# An antibody against the strands and helices of a GIY-YIG nuclease

A glutamate sat on one of the target's strands, flanked by a second glutamate and a phenylalanine, with helices and loops filling out the site around it. The target was a GIY-YIG nuclease family protein from Bacteroidota, possibly just one domain of it, and the binder was an antibody Fv. Every structure and binding change here was predicted by computation, and none was observed experimentally.

Target sequence: MRRSCPNGIPSGKTVDCHRSGSSNFLLLPYYTYILKSLKDGGYYFGHTKNLDIRLKQHNAGKVRSTKSRIPFVVHYVEEFSSKTEAAKREYFFKQIDGYHFLKSSGII

Starting heavy and light chains: VH: EVQLVESGGGLVQPGKSLKLSCEASGFEIKYAPFHWVRQAPGRGLESVAYIIPGDAPTKYADAVKGRFTVSRDNAKNLLFLQMNILKSEDTAMYYCARLGTKPGYWGQGTMVTVSS VL: DIQMTQSPSSLPASLGDRVTINCQASQDIPGFLNWYQQKPGKAPKLLIYYDDKQLDGVPSRFSGSGSGRDSSFTISSLESEDIGSYYCQQYLKFMYTFGPGTKLEIK

This is the structural model for those sequences.
Amino acid sequence: MRRSCPNGIPSGKTVDCHRSGSSNFLLLPYYTYILKSLKDGGYYFGHTKNLDIRLKQHNAGKVRSTKSRIPFVVHYVEEFSSKTEAAKREYFFKQIDGYHFLKSSGII
Amino acid sequence: EVQLVESGGGLVQPGKSLKLSCEASGFEIKYAPFHWVRQAPGRGLESVAYIIPGDAPTKYADAVKGRFTVSRDNAKNLLFLQMNILKSEDTAMYYCARLGTKPGYWGQGTMVTVSS
Amino acid sequence: DIQMTQSPSSLPASLGDRVTINCQASQDIPGFLNWYQQKPGKAPKLLIYYDDKQLDGVPSRFSGSGSGRDSSFTISSLESEDIGSYYCQQYLKFMYTFGPGTKLEIK
Repeated sequence: MRRSCPNGIPSGKTVDCHRSGSSNFLLLPYYTYILKSLKDGGYYFGHTKNLDIRLKQHNAGKVRSTKSRIPFVVHYVEEFSSKTEAAKREYFFKQIDGYHFLKSSGII
Repeated sequence: EVQLVESGGGLVQPGKSLKLSCEASGFEIKYAPFHWVRQAPGRGLESVAYIIPGDAPTKYADAVKGRFTVSRDNAKNLLFLQMNILKSEDTAMYYCARLGTKPGYWGQGTMVTVSS
Repeated sequence: DIQMTQSPSSLPASLGDRVTINCQASQDIPGFLNWYQQKPGKAPKLLIYYDDKQLDGVPSRFSGSGSGRDSSFTISSLESEDIGSYYCQQYLKFMYTFGPGTKLEIK
């Protein structure tokens, strides 16, 4: 039995293919995330479709802006079904009201 | 197939403890935040706890702070709600839910009844 | 916590009516609001997310809008299967809170 991922998956969607013979596929979410540097205790904000891959990229030193701060762990995650929500959420976290929310919630 | 199944509900006396489980299947829970949401009979929906992947603190509703705790076992795809010092006001259907993805996933619920 | 209010609490309506349910947050929630439908004995079902985004497969008669603290949910032409309870939910800040609900009934 070969990969069971159906053809014709919409452009721009990330899916996780499982068993052969299934017409259903799992749409992976978009993530808004906060990483914590184990080196400096500071935070990094982002959004991504694949958090495992993105974390590995950071910790392999492949991201210029974080290379000097590795290693990172995932500190906080939210998931959304749309890129728009995830991007708007990251934007909110970077604004004063959102940053105060994160501080008062004990997240940062 | 994506599925959430709650278990562990039942009839308990006030002051006692109960542990609810939520088994996730069809996806890995490593980075998925989850909710415990309850609904008293004939009443509206109430968020109880927000389970976060990572080391940030879990969030609890004021009504359950200090009495309820959540945990997860990512390897076993299990989420838990430990309920201590149960009160009659805790009587409700308890749902485990993953709400960030469309259409959202809810379990069938497990009924907790706190009565003498 | 962000408090959510919802009006009306009960809504008797006739088939074919345009119905509107209103939701107000205690502070601005720019876009981070969902609308759920719940049938008796069932888990809630998401219909509208991010104020005005309709899920795939949700009938086009369901819509939402919002600005600042205020959001609304509209059924353009009520059908018999629309009976149930409707909840708004904010997901901007913890705890993510639901409105108290609106019970929609056919007269």

Residues are numbered sequentially along each chain, without an antibody numbering scheme. Each variant was compared with the parent sequence, meaning the best design up to that point.

## The acidic strand and its neighbors

Heavy R98L with light Y50I made the modelled interaction far weaker. Heavy Arg98 had formed a salt bridge with that central glutamate, target Glu79, while light Tyr50 lay against target Glu85 and Lys88. The variant had no reliable pose, and either mutation could have been responsible.

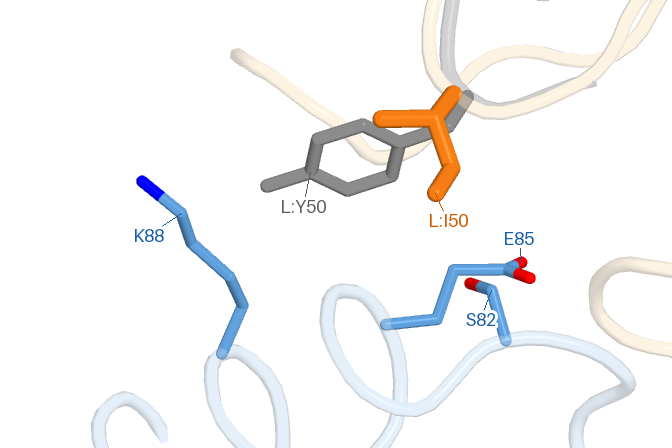
Light Y50I near target Ser82, Glu85 and Lys88, with the designs superposed; in all close-ups the old side chain is gray, the new one orange and the target's residues blue. Only one of the repeated predictions is pictured each time, with dashes for its possible hydrogen bonds; a bond that most other predictions lack is treated as absent in the text.

Pairing heavy A56Y with light Y91Q sharply decreased predicted affinity. Heavy Ala56 had made a backbone hydrogen bond with target His75 and nestled against Tyr76 and Ile107. Light Tyr91 had touched target Phe80 and hydrogen-bonded to Glu85. Crowding at one position or a lost ring at the other might explain why no convincing complex emerged.

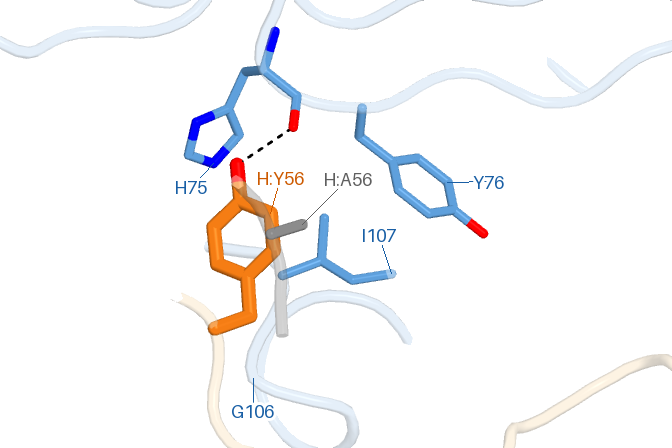
Heavy A56Y beside target His75, Tyr76, Gly106 and Ile107.

Heavy P53L plus light L92K gave a much poorer predicted binder. The proline had rested on target Val77, and the leucine on target Phe92, with its backbone bonded to Arg89. A lysine near that arginine could be unfavorable, but the pose was uncertain and the mutations were not separated.

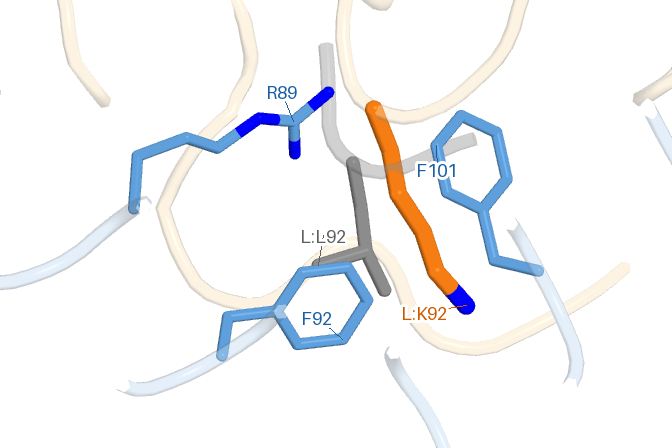
Light L92K beside target Arg89, Phe92 and Phe101.

On its own, heavy R98I was predicted to bind far more weakly. Isoleucine cannot replace the salt bridge to target Glu79, and losing that charge pair plausibly left the model unable to settle on a pose.

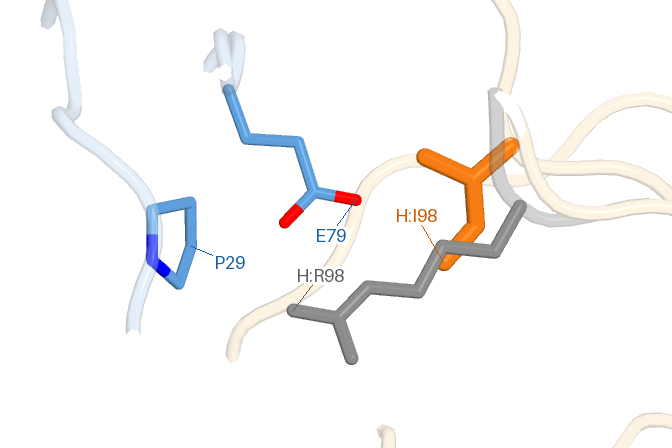
Heavy R98I near target Pro29 and Glu79, with the designs superposed.

With heavy A56D and light Y96Q, the modelled interaction became much weaker. The first put a charge where alanine had met target Tyr76 and Ile107, and the second removed a tyrosine that hydrogen-bonded to target Glu78. Without a dependable structure, their effects could not be told apart.

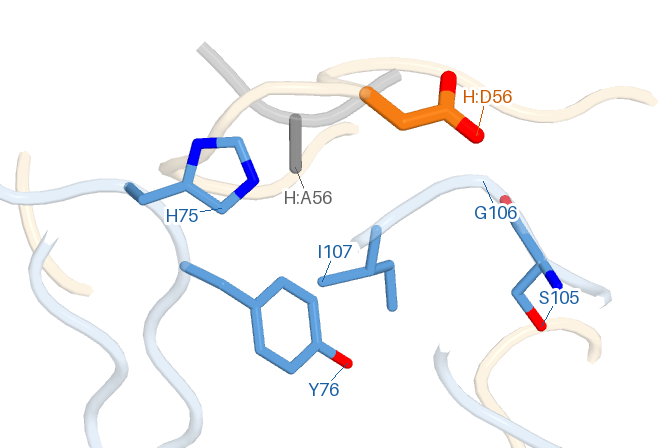
Heavy A56D near target His75, Tyr76, Ser105, Gly106 and Ile107, with the designs superposed.

## The helix under the light chain

Predicted affinity fell steeply for heavy P57I with light F32N, and no placement was trustworthy. Heavy Pro57 had touched only target Gly106, whereas light Phe32 had spanned target Phe80, Lys88 and Arg89. That broader contact made the phenylalanine the likelier loss, though this pair could not establish it.

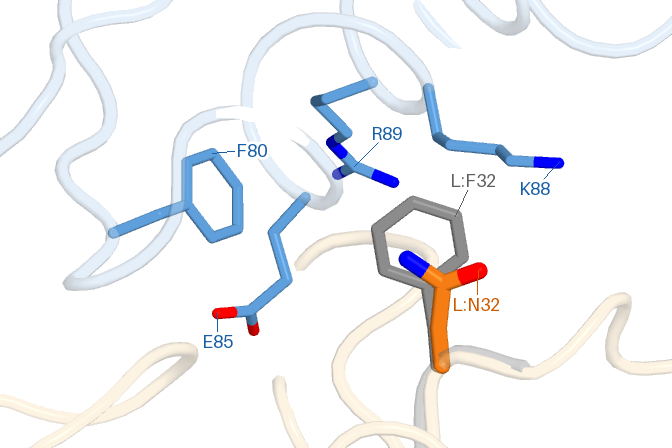
Light F32N near target Phe80, Glu85, Lys88 and Arg89, with the designs superposed.

Light Y91E alone produced a far poorer predicted binder, with no clear pose. The tyrosine had offered a ring to target Phe80 and a hydrogen bond to Glu85. Glutamate lacks the ring and would probably repel that acidic partner.

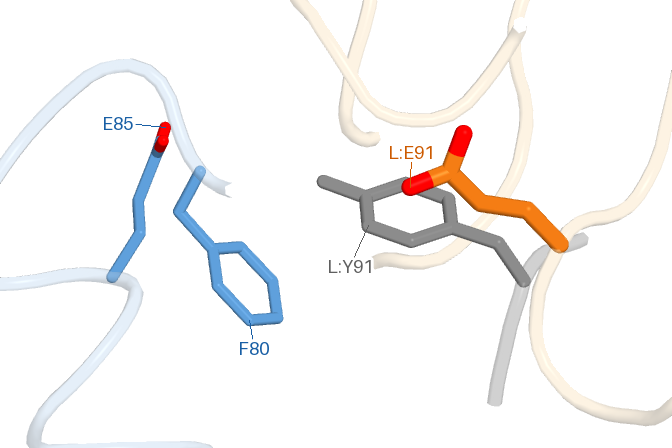
Light Y91E beside target Phe80 and Glu85.

The single mutation light F32K also decreased predicted affinity greatly and left the pose unresolved. It replaced a flat surface with a flexible, positive side chain next to target Lys88 and Arg89. Both lost packing and charge repulsion may have contributed.

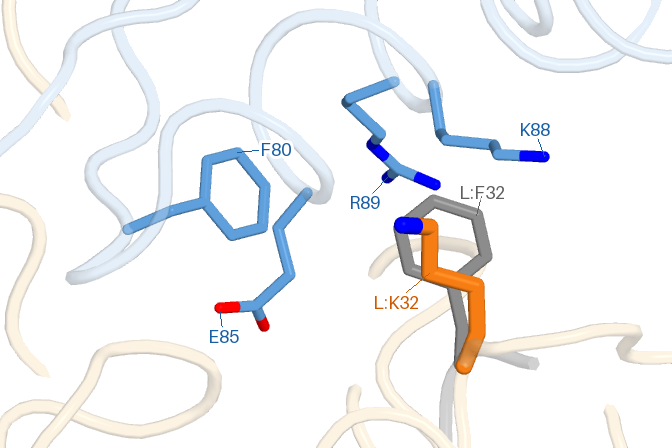
Light F32K near target Phe80, Glu85, Lys88 and Arg89, with the designs superposed.

## The target's C-terminal end and the light chain's rings

Heavy P57Y made the modelled interaction stronger and entered the parent sequence. Where proline had reached only target Gly106, tyrosine also covered Ser105, and light Tyr49 picked up target Ser81. The added surface apparently outweighed the loss of backbone hydrogen bonds from heavy Asp55 and Ala56 to target His75, and of the alanine's contact with Tyr76.

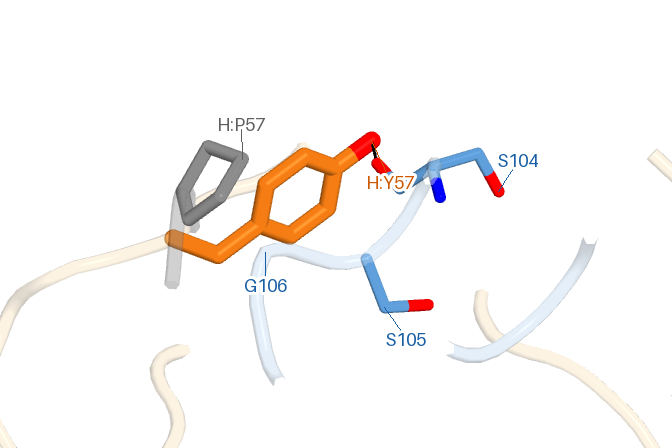
Heavy P57Y beside target Ser104, Ser105 and Gly106, with the designs superposed.

The variant carrying light Y50N and Y91T was predicted to bind much more weakly. These tyrosines had together covered target Phe80, Thr84, Glu85 and Lys88. Two short polar side chains probably could not fill that space, and the complex had no credible pose.

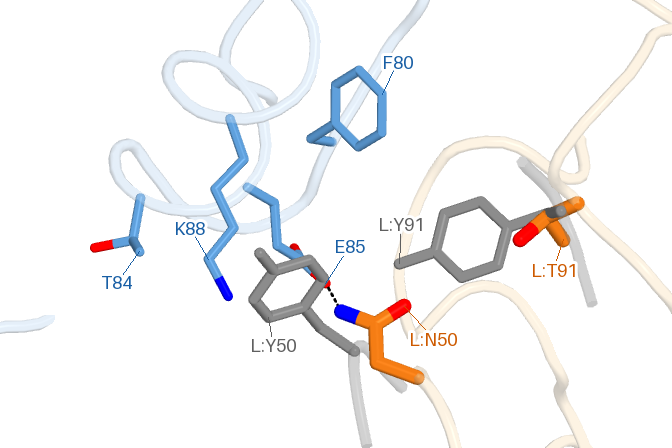
Light Y50N and Y91T beside target Phe80, Thr84, Glu85 and Lys88.

Light F32W with light F94Y lowered predicted affinity. Tryptophan kept the phenylalanine's partners and added target Glu85, while tyrosine stayed on target Phe101 and gained a hydrogen bond to Tyr76. The contacts did not explain the decline, a reminder that extra ones need not help.

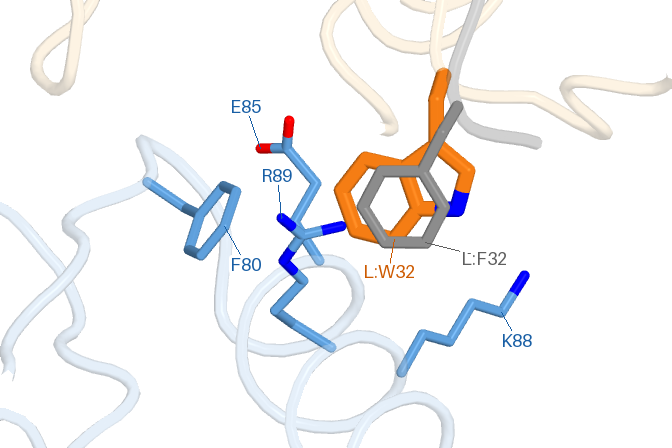
Light F32W beside target Phe80, Glu85, Lys88 and Arg89.

## Heavy CDR3 and the rim of the site

Heavy R98G left a far poorer predicted binder that could not be placed with confidence. Glycine removed the whole side chain and, like isoleucine, had no way to pair with the charge on target Glu79.

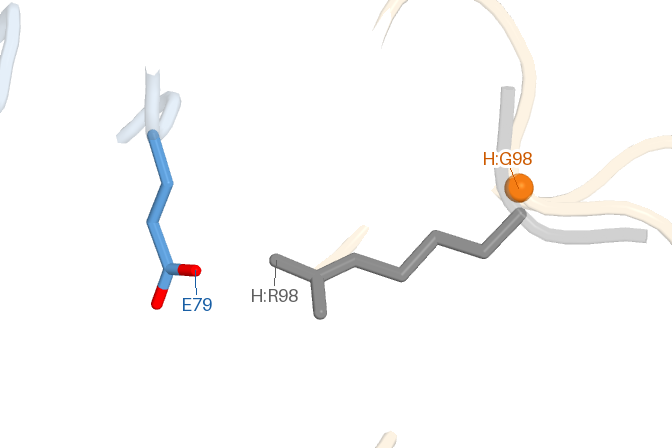
Heavy R98G near target Glu79, with the designs superposed.

Heavy T101S increased predicted affinity and was carried forward. Threonine had pressed against target Glu79, which serine only grazed, and light Lys53 gained a contact with target Ser82. Dropping a methyl group may have eased the fit, although the contacts gave no clear reason.

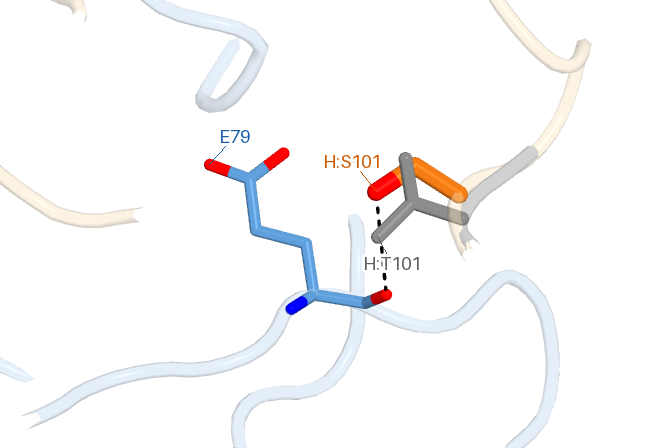
Heavy T101S beside target Glu79.

When heavy G26Y was combined with light F94H, the modelled interaction got weaker. The new tyrosine only brushed target His18, where glycine had had no steady partner. The histidine retained target Phe101 and hydrogen-bonded to Tyr76 and Glu78, but the pose moved and light Lys53 left target Ser82. Both polar rings tried at light 94 thus added hydrogen bonds without a net benefit, though neither was tested alone.

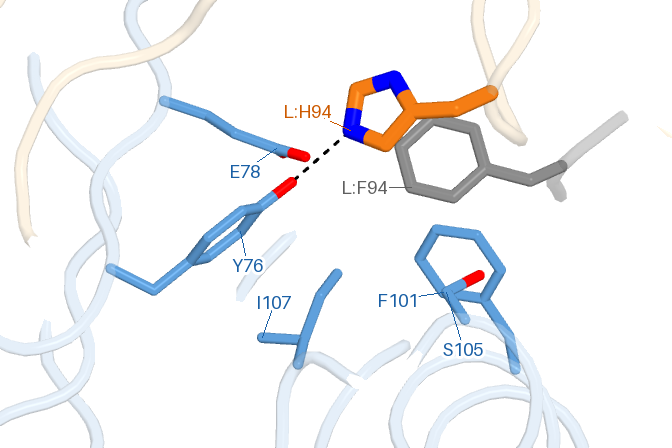
Light F94H beside target Tyr76, Glu78, Phe101, Ser105 and Ile107.

## The strand under the heavy chain

Together, heavy Y31W and I52N were predicted to bind more tightly, and both joined the parent sequence. Heavy Tyr31 had by then been touching just target Val74 and Val77. Tryptophan also reached target Tyr31, Leu51 and Asp52 and hydrogen-bonded to the aspartate, recovering contacts seen in the starting design.

At heavy 52, asparagine traded isoleucine's contact with target Ile107 for Tyr76 and Val77, including a hydrogen bond to the valine's backbone. The pose shifted, restoring a salt bridge from heavy Lys30 to target Asp52 while light Tyr50 and Lys53 each lost a contact. Either mutation, or both, could have supplied the gain.

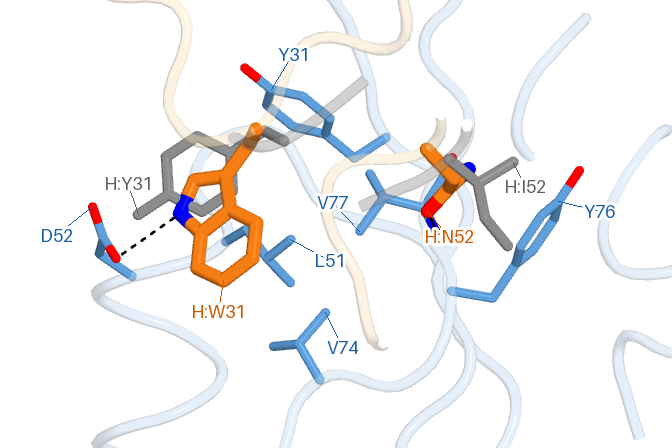
Heavy Y31W and I52N near target Tyr31, Leu51, Asp52, Val74, Tyr76 and Val77, with the designs superposed.

Heavy E28Q left predicted affinity essentially unchanged and was not kept. Neither side chain held a steady contact with the target, so the charge seemed to matter little. A hydrogen bond from light Tyr96 to target Glu78 appeared without evident benefit.

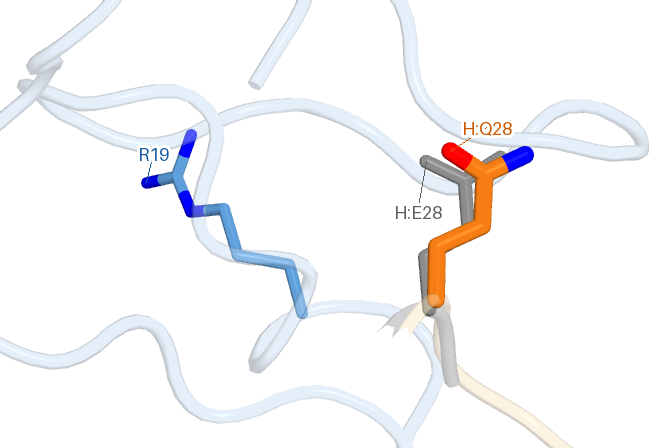
Heavy E28Q with target Arg19.

Heavy G54V with heavy G100T yielded a better predicted binder, which became the parent sequence. Valine settled against target Val74, His75 and Tyr76, which glycine had scarcely reached. Threonine preserved the backbone hydrogen bond with target Ser81 and added a bond to the backbone of Glu79. Heavy Ser101 and Lys102 also gained contacts, while heavy Asp55 released target His75. Filling gaps along the strand probably helped, but neither mutation was isolated.

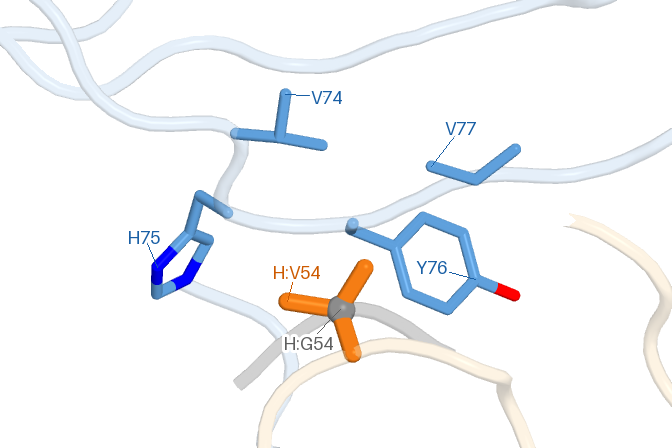
Heavy G54V beside target Val74, His75, Tyr76 and Val77.

For heavy R98Q, the modelled interaction was far weaker. Glutamine still hydrogen-bonded to target Glu79, but the salt bridge was gone, the pose shifted and heavy Val54 lost target Tyr76. Taken with the other replacements here, this suggested that a neutral hydrogen bond could not stand in for arginine's charge and reach.

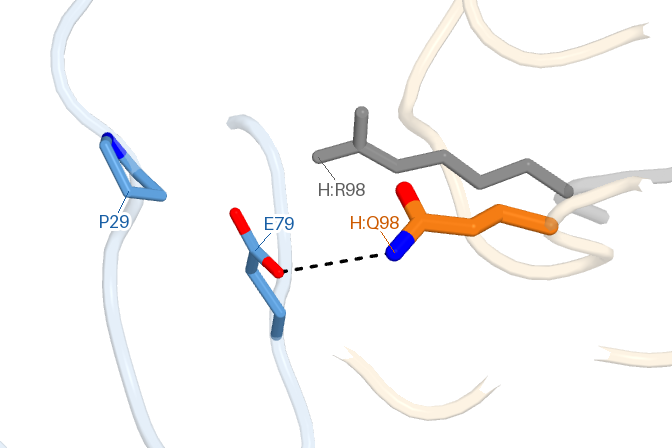
Heavy R98Q beside target Pro29 and Glu79.

## The whole interface

The best design carried heavy Y31W, I52N, G54V, P57Y, G100T and T101S, with the light chain unchanged. It was a far better predicted binder than the starting design, and its interface was modelled with confidence.

Final heavy and light chains: VH: EVQLVESGGGLVQPGKSLKLSCEASGFEIKWAPFHWVRQAPGRGLESVAYINPVDAYTKYADAVKGRFTVSRDNAKNLLFLQMNILKSEDTAMYYCARLTSKPGYWGQGTMVTVSS VL: DIQMTQSPSSLPASLGDRVTINCQASQDIPGFLNWYQQKPGKAPKLLIYYDDKQLDGVPSRFSGSGSGRDSSFTISSLESEDIGSYYCQQYLKFMYTFGPGTKLEIK

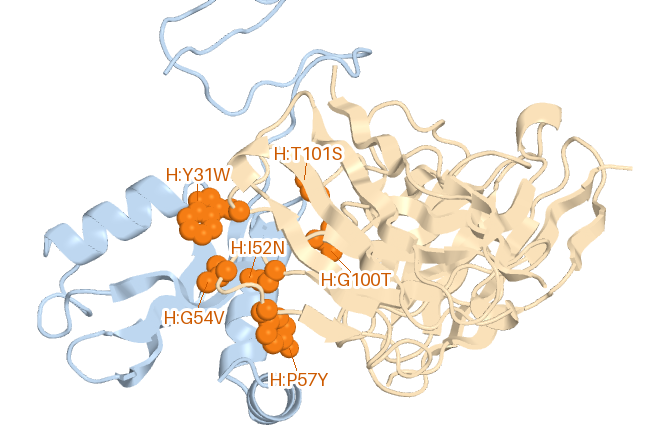
The final complex, with the target pale blue, the binder pale orange and side chains that differ from the start as orange spheres.

The predictions favored keeping arginine at heavy 98 opposite target Glu79, along with light Phe32 against target Phe80, Lys88 and Arg89, and light Tyr91 between target Phe80 and Glu85. Single mutations supported all three. Light Tyr50 and Phe94 and heavy Ala56 also looked worth keeping, on the less direct evidence of paired changes.

Around that core, the model preferred tyrosine at heavy 57 over target Ser105 and a small serine at heavy 101. In pairs, it favored tryptophan at heavy 31 near target Leu51 and Asp52 with asparagine at heavy 52, and valine at heavy 54 with threonine at heavy 100. These supplied packing along the strand and hydrogen bonds to the target's backbone.

The predictions argued against neutral replacements for heavy Arg98, against a negative charge facing target Glu85 from light 91, and against a positive one facing target Lys88 and Arg89 from light 32. They also disfavored swapping the light chain's aromatic rings for small polar groups.